# Side-chain changes in a nanobody against an HPt domain

The binder covers a helical surface of an HPt domain-containing protein, where leucines and other nonpolar side chains lie alongside polar and positively charged ones. All structures and binding effects described here are computed, not measured.

Target sequence: MSKEETKIDVLLTTLWDRNLPLLRERLDTLDRAAAAAASGGHLPETLRSDALGIAHKLSGSLGMFGRHRGTEIAREMEAILRDMAPTDLPRLAVLAAELRSAVFPEG

Starting binder, a 121-residue nanobody: QVQLVETGGGLVQPGGSLRLSCTASGFPVGSSEMIWVRQAPGKGLEWLSSIETNDGTTTYADSVKGRFTISRDNAKNTLYLQMNSLQPDDTAVYFCARVAYQDKWPMAIYWGQGTQVTVSS

Predicted complex (target, then binder):
Amino acid sequence: MSKEETKIDVLLTTLWDRNLPLLRERLDTLDRAAAAAASGGHLPETLRSDALGIAHKLSGSLGMFGRHRGTEIAREMEAILRDMAPTDLPRLAVLAAELRSAVFPEG
Amino acid sequence: QVQLVETGGGLVQPGGSLRLSCTASGFPVGSSEMIWVRQAPGKGLEWLSSIETNDGTTTYADSVKGRFTISRDNAKNTLYLQMNSLQPDDTAVYFCARVAYQDKWPMAIYWGQGTQVTVSS
């Protein structure tokens, strides 16, 4: 079991590395949404919808790449982007920074 | 329901050839990235080859480049791995897998059950 889990992680790391440019682009989109939400809370609907879709997809997929903290952060971002409660919007910027740190740990 | 079933394994002598088939159901094989991997006794998974959606670009691990060829037949919804110049080190269980993408991001990997290839004199 542990040997197979380790070897599967190596295979999944190859897929991860191949898709890094897209991942970085999507993290940049989350940062833009967070910045827009913080600037008086006026987040354009198209940017909100794109960011929501990104958060949803990351919350569903980061776990298979071993980024379990990233899954938790993405789920919280998804909920905020869905509900758009004004008191939660400033938190998006903190979560976006934490997400980037969680998916790109030192090592 | 997504299913992948590998066939075509067996016993072959060194220098021989085999063609593995992976019959897919529940999705079009041409619309997904498909991969072949293998697992030798006591070892982990080794990626062998990929064929991408759309343009059908193929890639190969150095260990099999020039000897193995990945292909697909969209009408039969089947993925193939032609294996030539087989050596004892190629003995393994061979798996096909589908990498499912949503909006260009890999969301899941679906695996077949595997087929045994044994290269022995």
């Amino acid at each position: 079991m542990s040997k197979e889990e380790t070897k599967i992680d190596v295979l999944l790391t190859t897929l991860w590395d191949r898709n890094l440019p897209l991942l970085r682009e999507r993290l940049d989109t989350l940062d833009r949404a967070a910045a827009a939400a913080a600037s008086g809370g006026h987040l354009p609907e198209t940017l909100r919808s794109d960011a929501l879709g990104i958060a949803h997809k990351l919350s569903g997929s980061l776990g298979m790449f071993g980024r379990h903290r990233g899954t938790e952060i993405a789920r919280e971002m998804e909920a905020i982007l869905r509900d758009m409660a004004p008191t939660d919007l400033p938190r998006l910027a903190v979560l976006a920074a934490e997400l980037r740190s969680a998916v790109f740990p030192e090592g | 329901q997504v299913q992948l079933v590998e066939t075509g394994g067996g016993l072959v002598q060194p220098g021989g050839s085999l063609r593995l088939s992976c019959t897919a159901s529940g999705f079009p094989v041409g619309s997904s990235e498909m991969i072949w991997v293998r697992q030798a006794p006591g070892k982990g998974l080794e990626w062998l080859s990929s064929i991408e959606t759309n343009d059908g670009t193929t890639t190969y691990a150095d260990s099999v480049k020039g000897r193995f060829t990945i292909s697909r037949d969209n009408a039969k919804n089947t993925l193939y791995l032609q294996m030539n110049s087989l050596q004892p080190d190629d003995t393994a269980v061979y798996f096909c897998a589908r990498v499912a993408y949503q909006d260009k991001w890999p969301m899941a990997i679906y695996w077949g059950q595997g087929t045994q290839v044994t290269v022995s004199s």

Numbering runs sequentially along each chain and follows no antibody scheme. Each candidate is made from the incumbent, the best design so far.

## P106A

Is P106A favourable or unfavourable for binding? It is predicted to be unfavourable, and the starting design remains the incumbent.

P106, in the binder's CDR3 loop, rests against target N19 and F65. Proline supplies a nonpolar ring and restricts the backbone, and alanine may fall short in either role. The candidate cannot be placed reliably on the target, so this is only an inference.

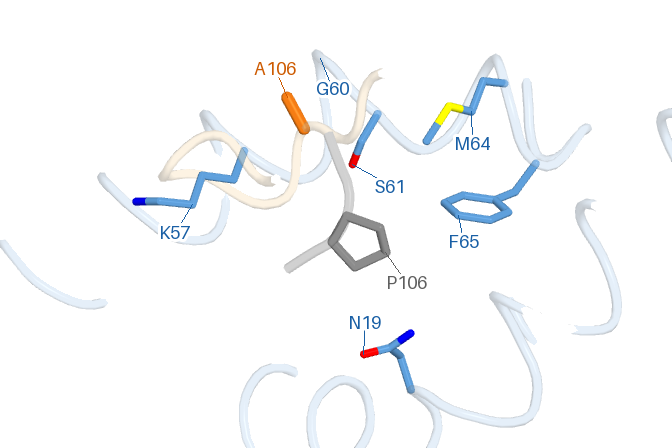
P106A is overlaid on the earlier pose near target N19 and F65, with the old side chain gray, the new one orange and target residues blue. Throughout, dashed lines are the polar contacts of just the one model drawn; the text counts only contacts that most of the models share.

## Y101I

Does the Y101I candidate bind more tightly than the incumbent? No, its predicted binding is weaker, and the change is dropped.

In CDR3, Y101 forms a hydrogen bond with target R18. An isoleucine side chain cannot hydrogen-bond, which plausibly explains the loss, although there is no dependable model of its contacts.

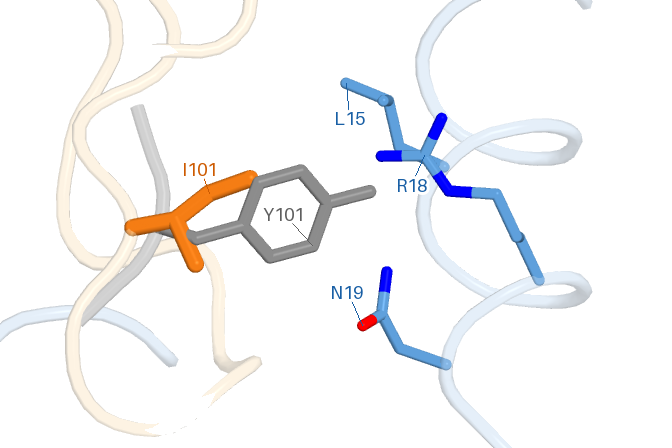
Y101I is shown with target L15, R18 and N19.

## E52M

Is E52M expected to keep, gain or lose binding? It is expected to gain, and this candidate becomes the incumbent.

E52, in CDR2, has no consistent contact with the target, whereas methionine lies against target R18. A flexible, uncharged side chain can fit along the hydrocarbon part of an arginine. The gain may come from that contact or from removing a charge that has no steady partner on the target.

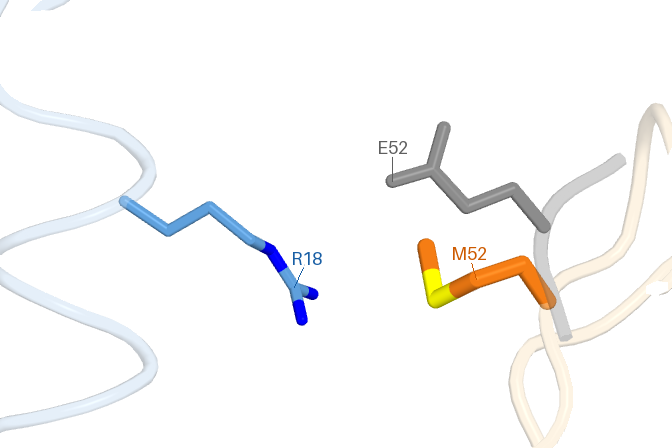
E52M is shown beside target R18.

## W105Y

Would W105Y hurt the binder's grip? Yes, it is predicted to weaken binding, so tryptophan stays.

W105 of CDR3 nestles among target W16, N19, L23 and L58 and hydrogen-bonds to S61. Tyrosine touches target R26, L58 and S61, without that hydrogen bond. Its neighbours adjust: binder K104 meets target L22, while binder P106 gains contact with target M64 and a backbone hydrogen bond to S61. However, binder D103 loses its salt bridge to target R26, and binder M107 leaves target K57. The smaller ring seems to reseat the loop at a net cost.

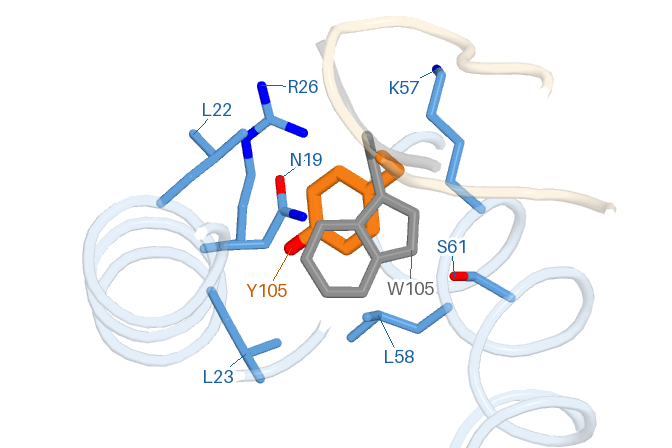
W105Y is shown among target N19, L23, R26, L58 and S61.

## D103I

Does D103I work for or against binding? It works strongly against it in the prediction and is set aside.

D103, in CDR3, forms salt bridges with target R26 and K57, lies against K57 and makes a backbone hydrogen bond to R26. Isoleucine yields no trustworthy pose. It probably leaves this positive patch without its complementary charge.

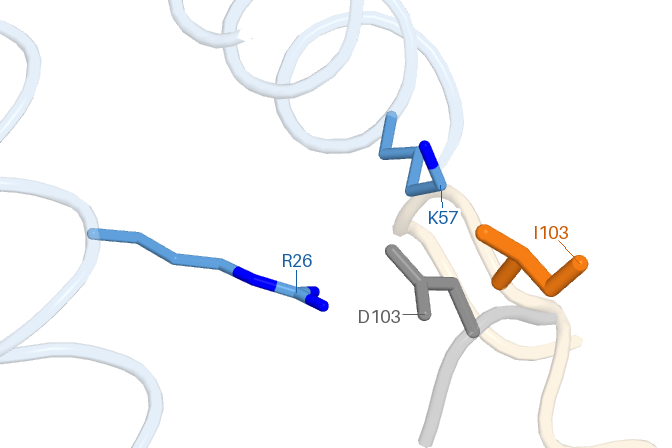
D103I is overlaid on the earlier pose beside target R26 and K57.

## W105T

Does W105T give tighter binding than the incumbent? No, modelled binding is weaker, and the incumbent stands.

Threonine hydrogen-bonds to target R26 but gives up tryptophan's contacts with target W16, N19, L23, L58 and S61. Elsewhere in CDR3, P106 gains contact with target M64 and Q102 parts from target K57. The new contacts apparently cannot replace the broad surface of the indole ring.

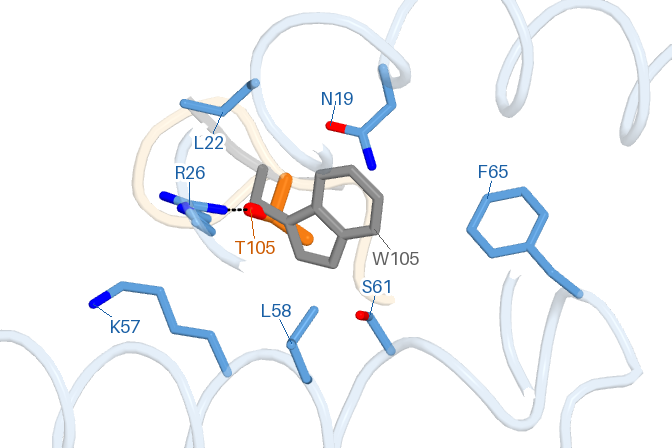
W105T is shown with target N19, R26, L58 and S61.

## E33Y

Should the E33Y candidate keep, gain or lose binding? It is predicted to lose a great deal, so glutamate is retained.

E33, in CDR1, forms a salt bridge with target R18. Tyrosine removes the negative charge and adds bulk. Either could be responsible, and without a reliable pose the two cannot be separated.

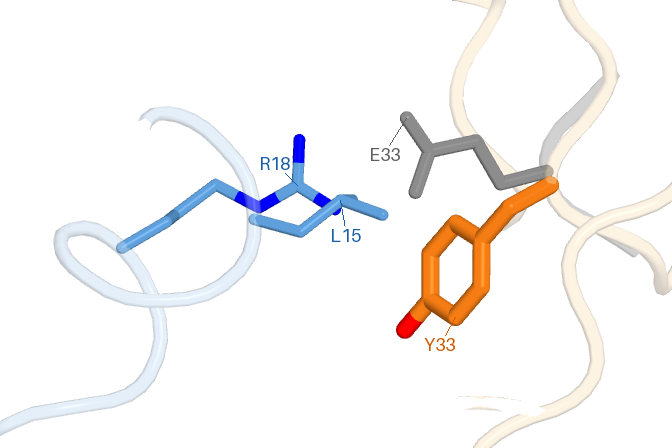
E33Y is overlaid on the earlier pose near target L15 and R18.

## Y101I alongside E52M

Would Y101I loosen the grip now that the binder carries M52? Yes, computed binding is far weaker, and the change is discarded.

Binder Y101 still hydrogen-bonds to target R18 in the incumbent, and the isoleucine candidate again has no credible placement. Methionine's contact with the same arginine does not appear to make the tyrosine dispensable.

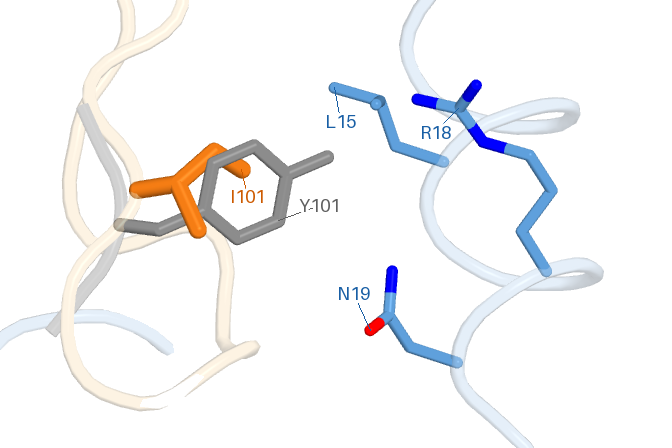
Y101I is drawn beside target L15, R18 and N19.

## W105L

Is W105L favourable for binding? No, it is predicted to be highly unfavourable, and W105 stays.

Leucine is nonpolar, which might seem to suit target L23 and L58. Yet it is smaller than tryptophan, and its side chain cannot hydrogen-bond to target S61. Its own contacts are uncertain, but together with tyrosine and threonine it suggests that this CDR3 position needs the indole's combination of size, shape and hydrogen bonding.

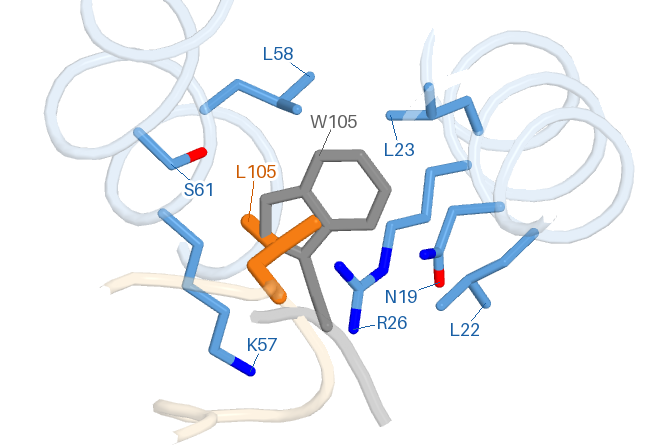
W105L is shown among target N19, L23, L58 and S61.

## P106N

Does the P106N candidate hold the target more tightly than the incumbent? No, predicted binding is much weaker, and proline is kept.

Asparagine puts a polar amide where the proline ring meets target N19 and F65, and it frees the CDR3 backbone. No dependable pose emerges, but as with alanine, losing the ring is a reasonable explanation.

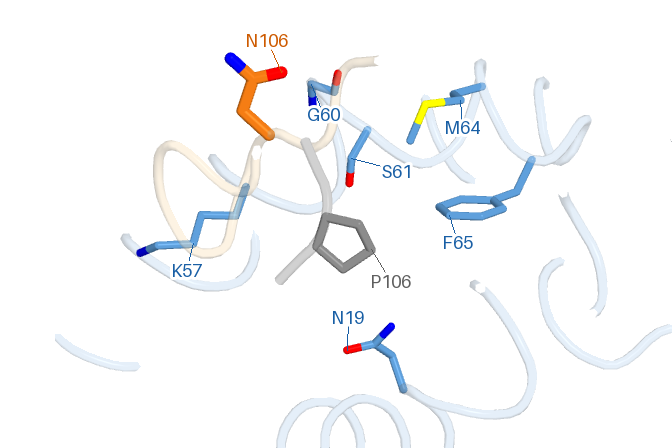
P106N is overlaid on the earlier pose near target N19, M64 and F65.

## I35N

Is I35N likely to keep, gain or lose binding? A gain is predicted, and the incumbent becomes I35N/E52M.

I35, in CDR1, sits against target L11, which asparagine only grazes. Binder I109 gains contact with target L12 and loses it with M64, while binder M52 comes away from target R18. These shifts suggest some resettling of the binder, but they do not clearly explain the improvement.

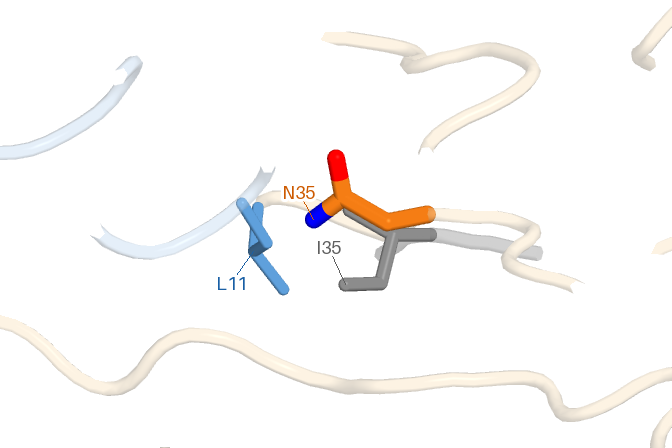
I35N is shown beside target L11.

## P106S

Would P106S harm the binder's hold? Yes, severely according to the prediction, so the incumbent is unchanged.

Binder P106 still meets target N19 and F65, while the serine candidate cannot be positioned with confidence. Alanine, asparagine and serine differ in size and polarity, yet all fare worse. That points to something specific to proline, probably its shape or its restraint of CDR3.

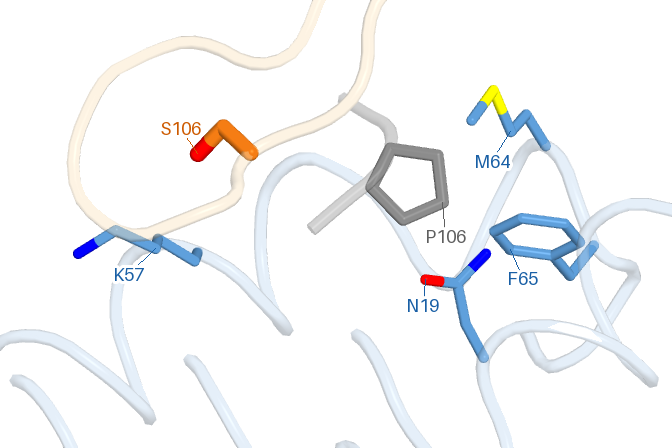
P106S is overlaid on the earlier pose near target N19, K57, M64 and F65.

## I109V

Is I109V favourable or unfavourable for binding? It is computed to be favourable and is carried forward, giving I35N/E52M/I109V.

I109, in CDR3, presses against target L11, L12 and L15. Valine keeps the branched, nonpolar character with one carbon fewer, and only brushes those leucines and target M64. A smaller side chain may let the surrounding interface settle more comfortably, though the contacts alone do not account for the gain.

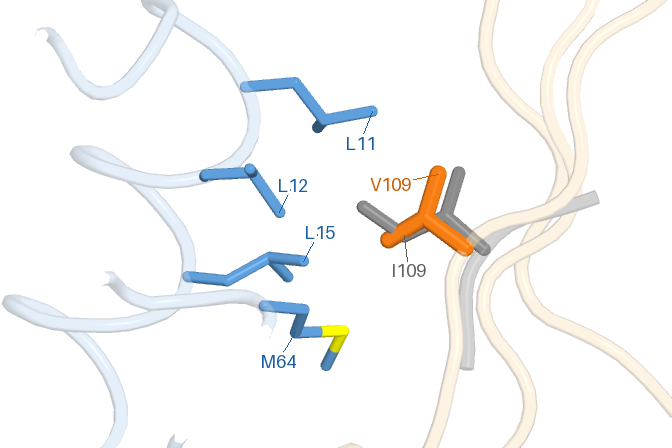
I109V is shown with target L11, L12, L15 and M64.

## M107V

Does M107V tighten binding relative to the incumbent? No, modelled binding is far weaker, and methionine stays.

M107 of CDR3 extends along target K57, G60 and S61, whereas valine makes only glancing contact with target S61 and M64. Binder Q102 also loses target K57, and binder W105 trades target L58 for F65. The short, branched side chain probably lacks the reach needed here and disturbs its neighbours in the loop.

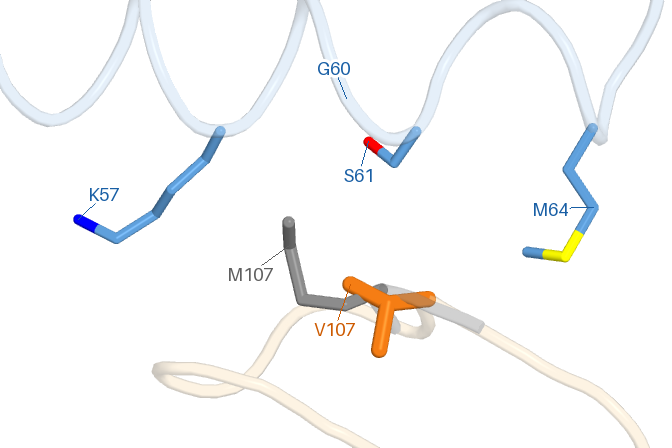
M107V is shown with target K57, G60, S61 and M64.

## Q102N

Would Q102N be expected to keep, gain or lose binding? A large loss is expected, and the change is not adopted.

Q102, in CDR3, lies against target K57. Asparagine retains the amide on a chain shorter by one methylene, so reach or geometry may matter here. The candidate gives no reliable pose with which to check this.

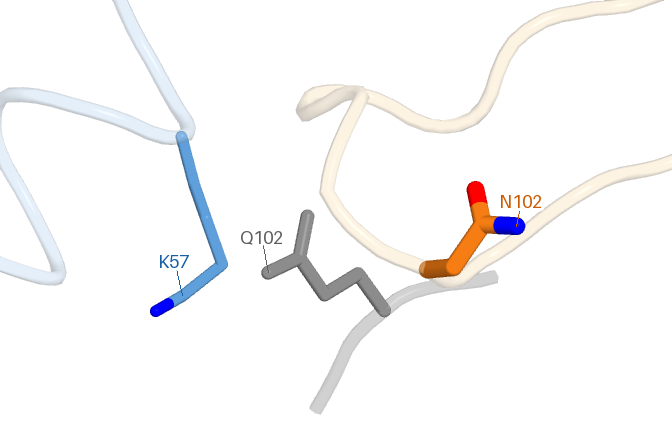
Q102N is overlaid on the earlier pose beside target K57.

## A97L

Would A97L hurt the grip on the target? Yes, predicted binding drops sharply, and alanine is retained.

A97, at the base of CDR3, only skims target L11. Leucine makes fuller contact, but binder framework residue W111 loses its own contact with L11. Also in the framework, L45 now meets target K7 and V10, and F95 meets K7. The extra bulk may wedge the binder into a poorer position despite these new contacts.

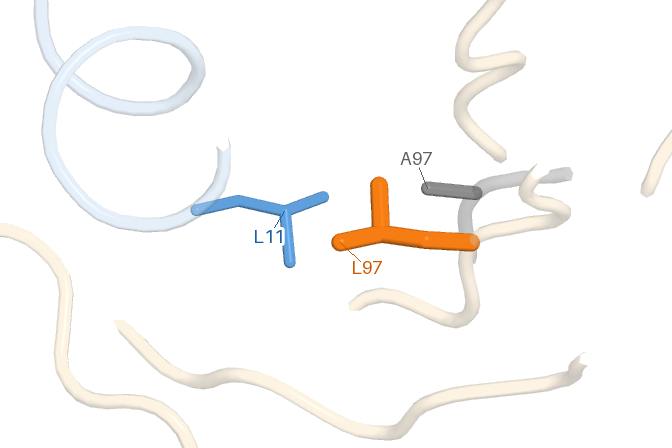
A97L is shown beside target L11.

## I35N/E52M/I109V

The best design overall carries I35N/E52M/I109V. It is predicted to bind far better than the starting design, and its interface is modelled with confidence.

Final sequence: QVQLVETGGGLVQPGGSLRLSCTASGFPVGSSEMNWVRQAPGKGLEWLSSIMTNDGTTTYADSVKGRFTISRDNAKNTLYLQMNSLQPDDTAVYFCARVAYQDKWPMAVYWGQGTQVTVSS

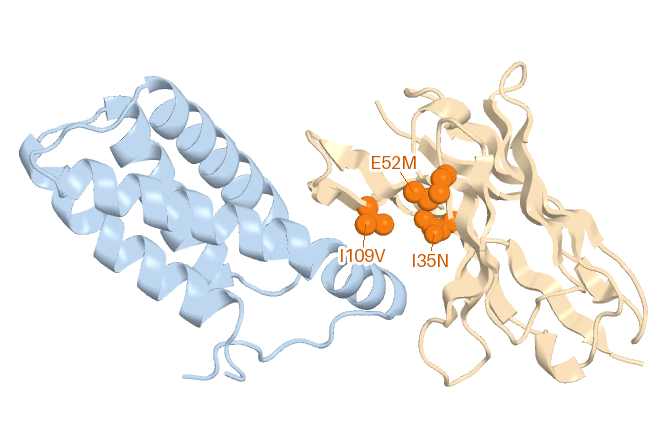
The whole final complex shows the target in pale blue and the binder in pale orange, with the side chains of I35N/E52M/I109V as orange spheres.

## What this target wants from a binder

The predictions favour acidic partners for the target's positive residues: binder E33 for target R18, and binder D103 for target R26 and K57. Supporting these are a hydrogen-bonding tyrosine at binder position 101, facing target R18, and a glutamine at 102, reaching target K57.

They also favour keeping the binder's W105, P106 and M107. Tryptophan spans target W16, N19, L23 and L58 and bonds to S61, proline sets its rigid ring against target N19 and F65, and methionine stretches along target K57, G60 and S61.

Near the target's L11, L12 and L15, where binder V99 and W111 supply nonpolar contact, modest side chains are preferred: asparagine at binder position 35, alanine at 97 and valine at 109. Methionine is preferred to glutamate at 52, although its contact with target R18 does not persist in the final model.

On these predictions, a designer should avoid removing the salt bridges, replacing the binder's Y101 or P106, shrinking its Q102, W105 or M107, or adding bulk at position 97.